User: The target is a DUF4259 domain-containing protein from Corynebacterium.

Target sequence: MSAWDEEIFSVEANVDFLDELDSLEEDEVEQAVIDAALLTANQNPASVSEDELLNGRAAATIVAIWAGAPFSAGEVADTYPFIRNRPATVSDEAVEAATAVLEGVGEDEAGASLDQFLEALA

Starting minibinder sequence: PSEAAILEAIRRRPPGRRSMLDRLLLFLDEQEARAAAGEPLPPSVERMLEQADARVAMYRRFAPKRDARERRRRRRR

Structure prediction before any mutation:
């Protein structure tokens, strides 16, 4: 069983998402991550595409890492440095959106250590 | 390009080819229309709409890069 962050960052939809983020300016990346979490948090789960849901989960995981979560996906963070480059502040709104997204992950979908990311957001 | 032209271009993309930023702009346009029709919006969505110009500006910088990559892929021969 892979760690949650290793698993969520490795799916094809999220490789594409991380590449999209990597093409942005550093200050734009922070906002884009928060927006992806907000987008997922503010839509009806039944109407969200699988790729959109996966992008939102990856974004929420990045917010948790910025908030201090320990993470296992070191190779991914080396490839996409914005994952570990914390912004000066992580807003309460970003934290709330990320929490809502990760709390929506069912037990059958959760990888090992999902709780560590939720703990960092609390 | 105008915001309307950007949104029309996104709508022409197949849904499976839309990026997160494509979907963000479509979402905000839909929420703006709902607000214009008198529907209340969640406070987090209202805050996103307050910054919509910044999102459009970010998209304008992103989309040419994505489009150029896609054109190069289609021209492989």
């Amino acid at each position: 069983m892979s760690a949650w962050d290793e698993e969520i960052f490795s799916v094809e939809a999220n490789v594409d998402f991380l590449d999209e983020l990597d093409s942005l300016e550093e200050d734009e990346v922070e906002q884009a991550v928060i927006d992806a979490a907000l987008l997922t948090a503010n839509q009806n789960p039944a109407s969200v595409s699988e790729d959109e849901l996966l992008n939102g989960r990856a974004a929420a995981t990045i917010v948790a890492i910025w908030a201090g979560a320990p993470f296992s996906a070191g190779e991914v963070a080396d490839t996409y440095p914005f994952i570990r480059n914390r912004p000066a502040t992580v807003s309460d709104e970003a934290v709330e959106a990320a929490t809502a997204v990760l709390e929506g992950v069912g037990e059958d979908e959760a990888g090992a250590s999902l709780d560590q990311f939720l703990e960092a957001l609390a | 390009p105008s915001e309307a032209a950007i949104l029309e271009a996104i709508r022409r993309r197949p849904p499976g080819r839309r990026s997160m930023l494509d979907r963000l702009l479509l979402f905000l346009d839909e929420q703006e229309a709902r607000a214009a029709a008198g529907e209340p919006l969640p406070p987090s969505v209202e805050r996103m709409l307050e910054q919509a110009d910044a999102r459009v500006a970010m998209y304008r910088r992103f989309a040419p890069k994505r489009d150029a990559r896609e054109r190069r892929r289609r021209r492989r021969r």

Advisor: All structures and effects on binding discussed here are predicted by computation, not measured.

User: What does S19W do to the binder?

Advisor: Predicted affinity decreases. Ser19, in a binder loop, hydrogen-bonds to the target's Glu20, whereas tryptophan only rests against it. The binder shifts, and although new contacts form, its Met20 loses target Phe17, Ala32 and a backbone hydrogen bond to Glu20. The bulky ring probably disturbs how the next helix sits. The starting design remains the parent sequence.

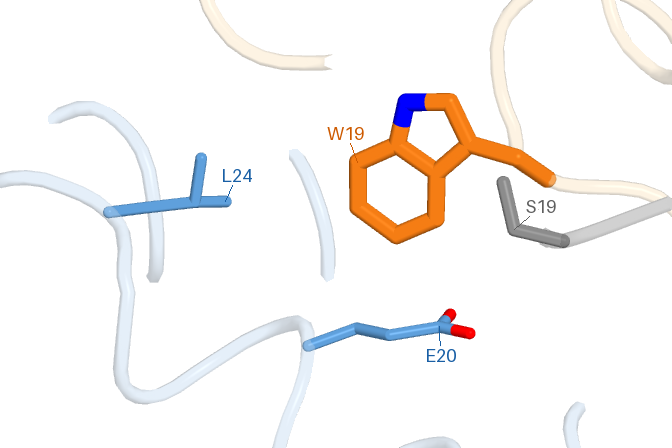
S19W beside target Glu20 and Leu24, with the old side chain gray, the new one orange and target residues blue. Only one of the repeated predictions is pictured each time, with dashes for its possible hydrogen bonds; the text counts only contacts that most of the models share.

User: What about M20F/F62A?

Advisor: This variant is predicted to bind better and becomes the parent sequence. In binder helix 2, Met20 lies against target Phe17, Ala32 and Ala36. Phenylalanine trades Ala32 for Asp35 and Leu39 and keeps the backbone hydrogen bond to Glu20. In helix 3, Phe62 contacts target Glu20 and Leu24, while alanine only grazes Ser23 and Leu24. The ring at position 20 may fill a largely hydrophobic patch better, but neither mutation is tested alone.

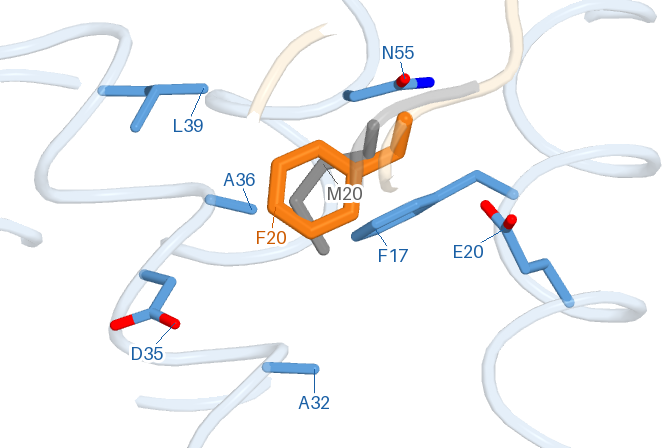
M20F among target Phe17, Glu20, Ala32, Asp35, Ala36, Leu39 and Asn55.

User: How does F27M fare?

Advisor: Predicted affinity is much lower, so Phe27 stays. Its ring, in binder helix 2, spans target Leu39 and Gln43, while methionine reaches only Leu39. The binder's Val45 also loses contact with target Asn42. A flexible chain seems a poor substitute for a broad, rigid ring here.

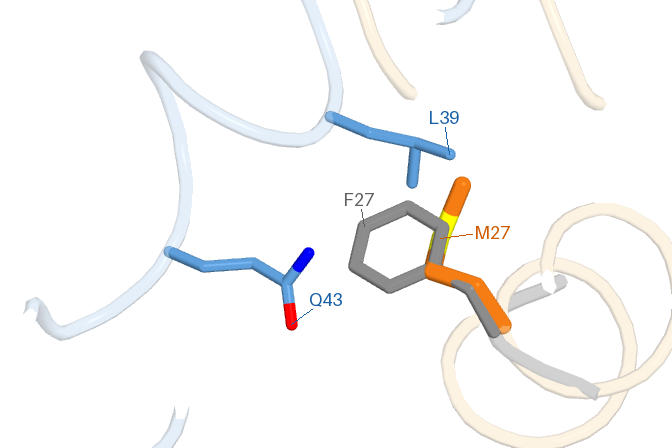
F27M with target Leu39 and Gln43.

User: And L24K?

Advisor: The variant is predicted to bind far worse and is dropped. The binder's Leu24, in helix 2, sits against target Asp35 and Leu39. Lysine forms a salt bridge with Asp35 but gives up Leu39, and the binder's Arg55 loses its own bridge to Asp35. The new charge apparently displaces an existing pairing while sacrificing hydrophobic contact.

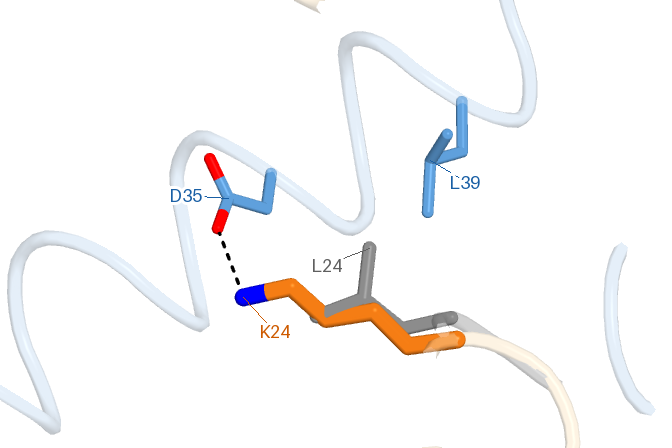
L24K with target Asp35 and Leu39.

User: What happens with L24G/R61H?

Advisor: Predicted affinity decreases sharply, leaving the parent sequence as it is. Glycine at binder position 24 loses target Asp35 and only brushes Leu39, and it also tends to destabilize helices. In helix 3, histidine replaces Arg61's salt bridge to target Glu28 with a hydrogen bond and close contact. Either mutation could be responsible.

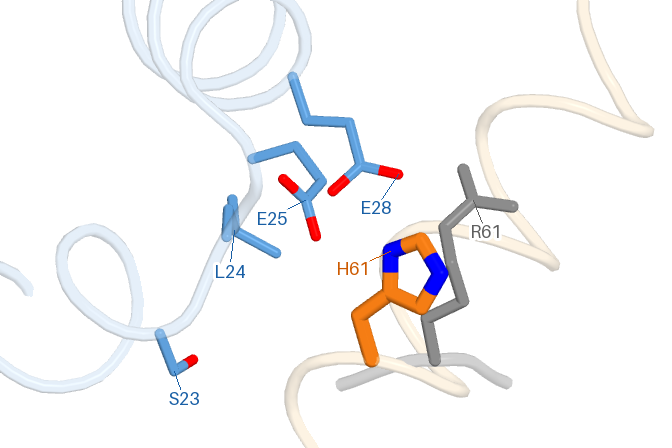
R61H near target Ser23, Leu24, Glu25 and Glu28.

User: What is the effect of M58R?

Advisor: Predicted affinity increases, and Arg58 joins the parent sequence. Met58, in binder helix 3, touches target Leu24 and Glu28. Arginine keeps both, reaches Ala32 and forms a salt bridge with Asp35. Its long chain can stand in for methionine while delivering a positive charge to an acidic surface. That seems to outweigh the loss of binder Arg55's contact with target Gln31 and Lys65's hydrogen bond to target Ser23.

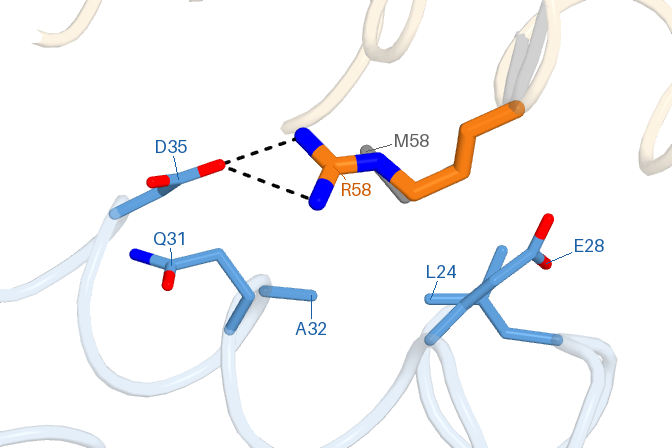
M58R among target Leu24, Glu28, Gln31, Ala32 and Asp35.

User: Does S44A change anything?

Advisor: Predicted affinity is essentially unchanged, and Ser44 is retained. This serine in binder helix 3 hydrogen-bonds to target Asn42, while alanine makes only glancing contact with Leu38, Asn42 and Glu93. The bond may be worth little, or alanine's preference for helices may offset its loss.

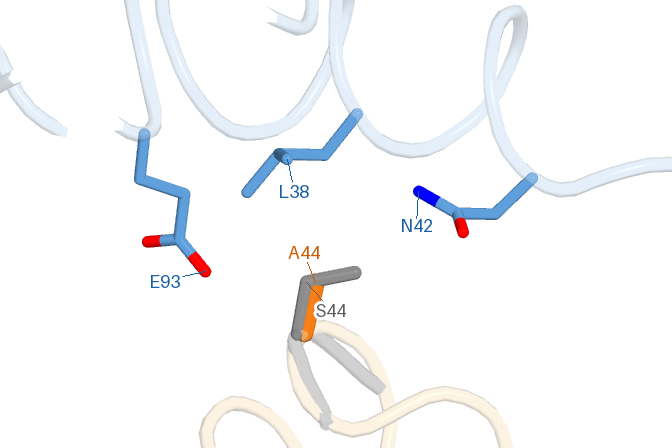
S44A near target Leu38, Asn42 and Glu93.

User: How about P42A/V45P?

Advisor: This pair is predicted to bind much worse and is not kept. The binder's loop residue Pro42 skims target Asn42, and alanine makes no lasting contact. In helix 3, Val45 rests on Asn42, whereas proline meets target Leu38. Binder Met48 moves from Leu38 to Leu39, and Arg23 loses its salt bridge to target Glu52. Relocating a proline may reshape the start of the helix, though the two mutations cannot be judged separately.

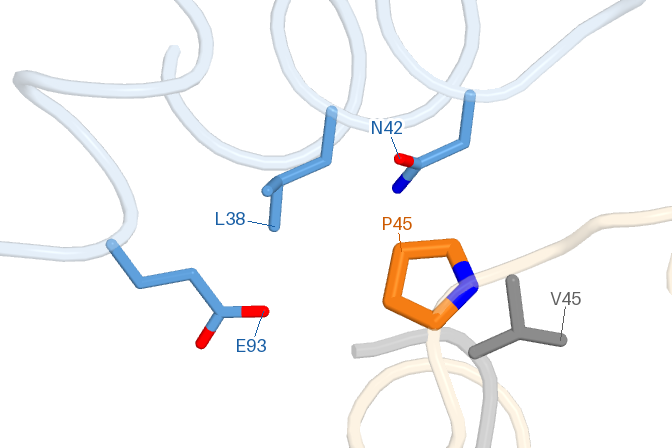
V45P near target Leu38, Asn42 and Glu93.

User: What does E46V do?

Advisor: The variant is predicted to bind about as well as the parent sequence, which keeps Glu46. Neither side chain at this position in binder helix 3 touches the target consistently, which probably explains why removing the negative charge matters so little.

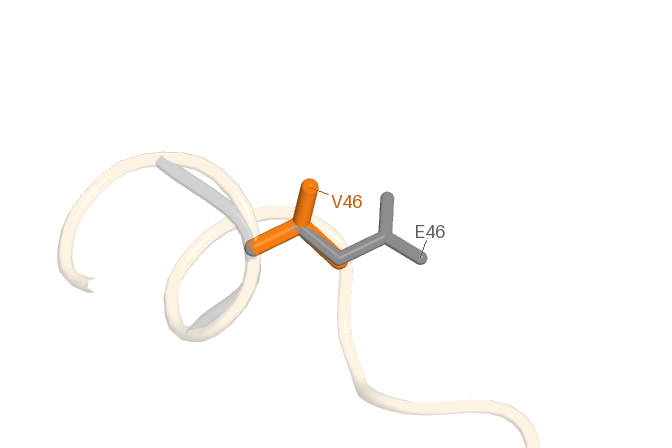
E46V, with no target residue close enough to draw.

User: And R23L?

Advisor: Predicted affinity is far lower, so Arg23 remains. From binder helix 2, it lies along target Asp51 and Glu52, forms a salt bridge with Glu52 and hydrogen-bonds to Asn55. Leucine merely touches Glu52. A hydrophobic side chain cannot satisfy these polar partners, and new polar contacts farther along the binder do not appear to compensate.

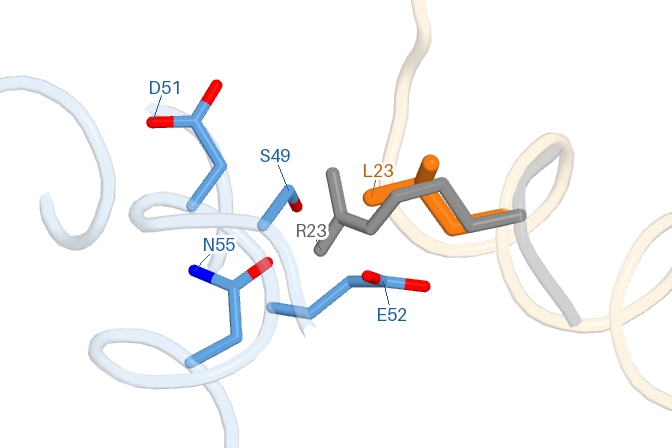
R23L with target Ser49, Asp51, Glu52 and Asn55.

User: What comes of R69W?

Advisor: Predicted affinity is higher, and this variant becomes the parent sequence. Arg69, in binder helix 3, contacts target Asp19 and Glu20 and hydrogen-bonds to Ser23. Tryptophan lies across Asp16, Asp19 and Glu20 and hydrogen-bonds to the Asp16 backbone. Around it, binder Lys65 regains its bond to the target's Ser23 backbone, Arg72 pairs with Asp19 and Arg76 reaches Val15. Arg69 has no salt bridge to lose, and the broad ring may help seat this end of the helix.

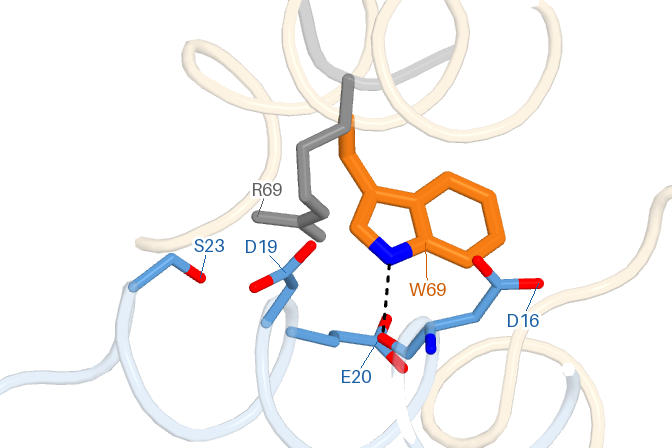
R69W with target Asp16, Asp19, Glu20 and Ser23.

User: How does K65Q compare?

Advisor: It is predicted to bind far worse, and Lys65 stays. In binder helix 3, lysine touches target Ser23 and hydrogen-bonds to its backbone. Glutamine keeps the contact without the bond. Losing a positive charge near an acidic target may also matter, since the contact change alone is small for so large an effect.

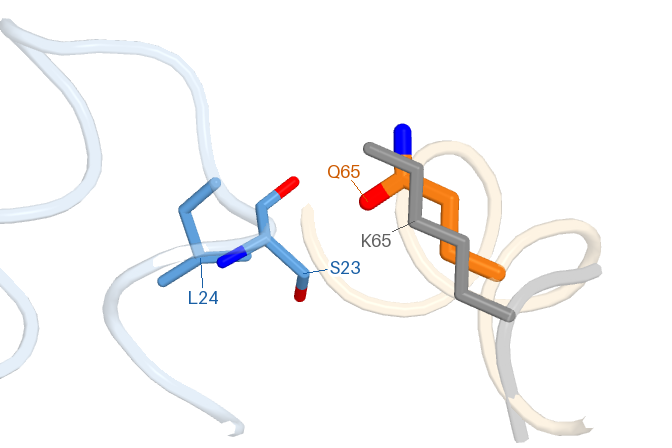
K65Q beside target Ser23 and Leu24.

User: What about L21M/W69F?

Advisor: Predicted affinity decreases greatly, so neither mutation is carried forward. In binder helix 2, methionine preserves Leu21's contact and backbone hydrogen bond with target Glu20 and adds target Leu24. Phe69 still covers target Asp16 and Asp19 but loses Glu20 and, lacking tryptophan's ring NH, the hydrogen bond to Asp16. Binder Arg72 and Arg76 lose their links to Asp19 and Val15, respectively. These losses point toward W69F, but it is not tested alone.

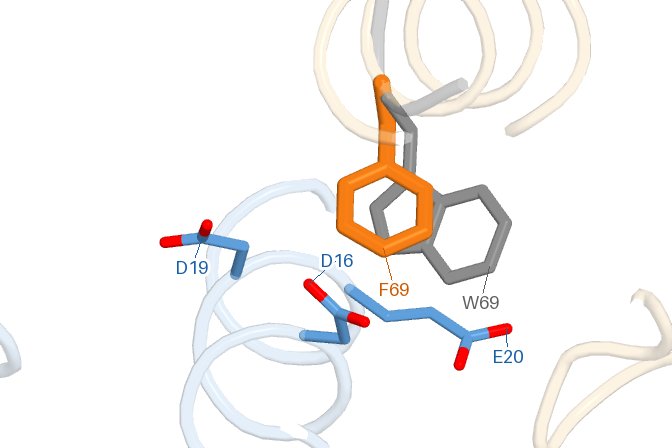
W69F with target Asp16, Asp19 and Glu20.

User: What is predicted for R72K?

Advisor: Predicted affinity holds about steady, and the parent sequence keeps Arg72. Lysine at this position in binder helix 3 preserves the salt bridge to target Asp19 and also rests against that residue. Either positive side chain seems to serve.

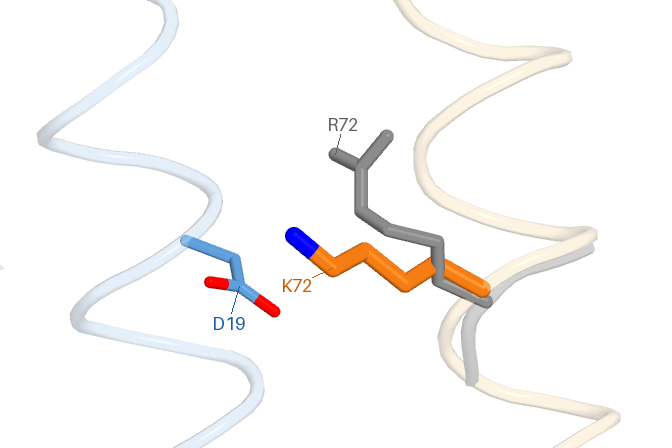
R72K with target Asp19.

User: And R76K?

Advisor: Predicted affinity is much lower, so Arg76 is kept. At the end of binder helix 3, it touches target Val15 and forms salt bridges with Asp16 and Asp19, while lysine holds no stable contact. Binder Trp69 loses its hydrogen bond to Asp16, Arg72 its bridge to Asp19 and Arg77 its contact with Glu12. Arginine's wide guanidinium group can engage neighboring carboxylates together, which may anchor this whole stretch.

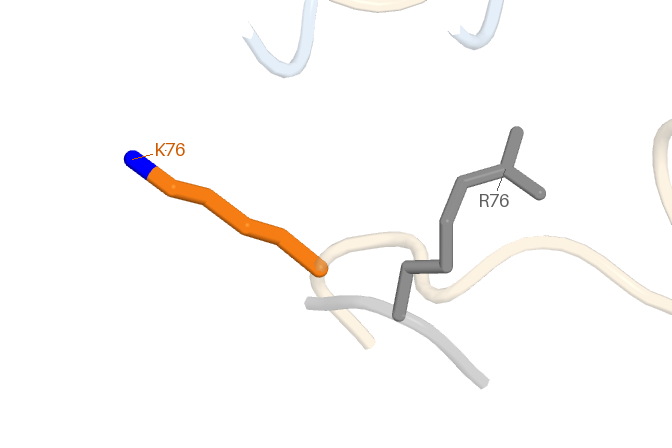
R76K, with the old binder laid onto the new pose and no target residue close enough to draw.

User: What does R61H do by itself?

Advisor: This variant is predicted to bind far worse, and Arg61 stays. As before, the binder's histidine touches and hydrogen-bonds to target Glu28 but loses the salt bridge. Being shorter and mostly uncharged, it is probably a weaker partner for glutamate. R61H could therefore account for the L24G/R61H result, leaving the cost of glycine unknown.

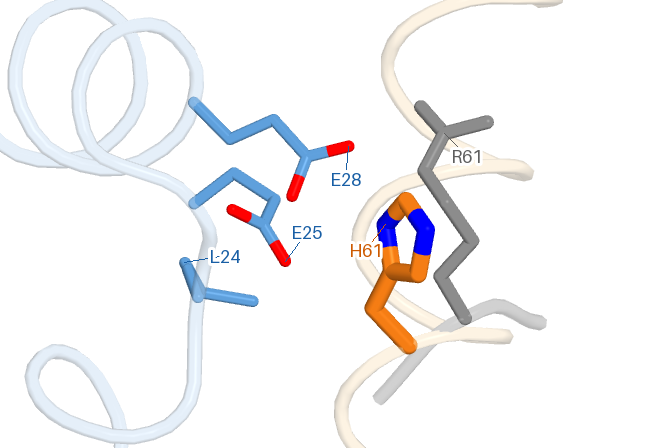
R61H near target Leu24, Glu25 and Glu28.

User: Which design is best overall, and what does this target want from a binder?

Advisor: The best design carries M20F/M58R/F62A/R69W and is predicted to bind much better than the starting one.

Final sequence: PSEAAILEAIRRRPPGRRSFLDRLLLFLDEQEARAAAGEPLPPSVERMLEQADARVARYRRAAPKRDAWERRRRRRR

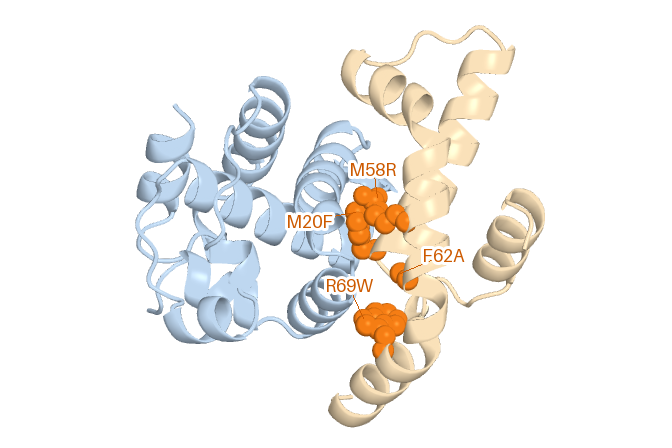
The final complex, with the target pale blue, the binder pale orange and side chains that differ from the start as orange spheres.

The predictions favor a hydrophobic center on binder helix 2, with Phe20, Leu24 and Phe27 over the target surface around Phe17, Asp35, Ala36 and Leu39, although Phe20's benefit is seen only together with F62A. Beside it, small, polar Ser19 suits target Glu20.

Around that center, they favor well-placed positive charges: binder Arg23 for target Glu52, Arg58 for Asp35, Arg61 for Glu28, Arg76 for Asp16 and Asp19, and Lys65 for the Ser23 backbone. Binder position 69 does best with tryptophan, which offers both a broad surface and a hydrogen-bond donor. Position 72 accepts lysine or arginine, 44 tolerates alanine and 46 tolerates valine.

They argue against tryptophan at binder position 19, methionine at 27, the paired proline move from 42 to 45, and removing the charge at 23, 61 or 65. Charge alone is not enough, even against this acidic target: lysine is predicted to bind far worse than either leucine at position 24 or arginine at position 76.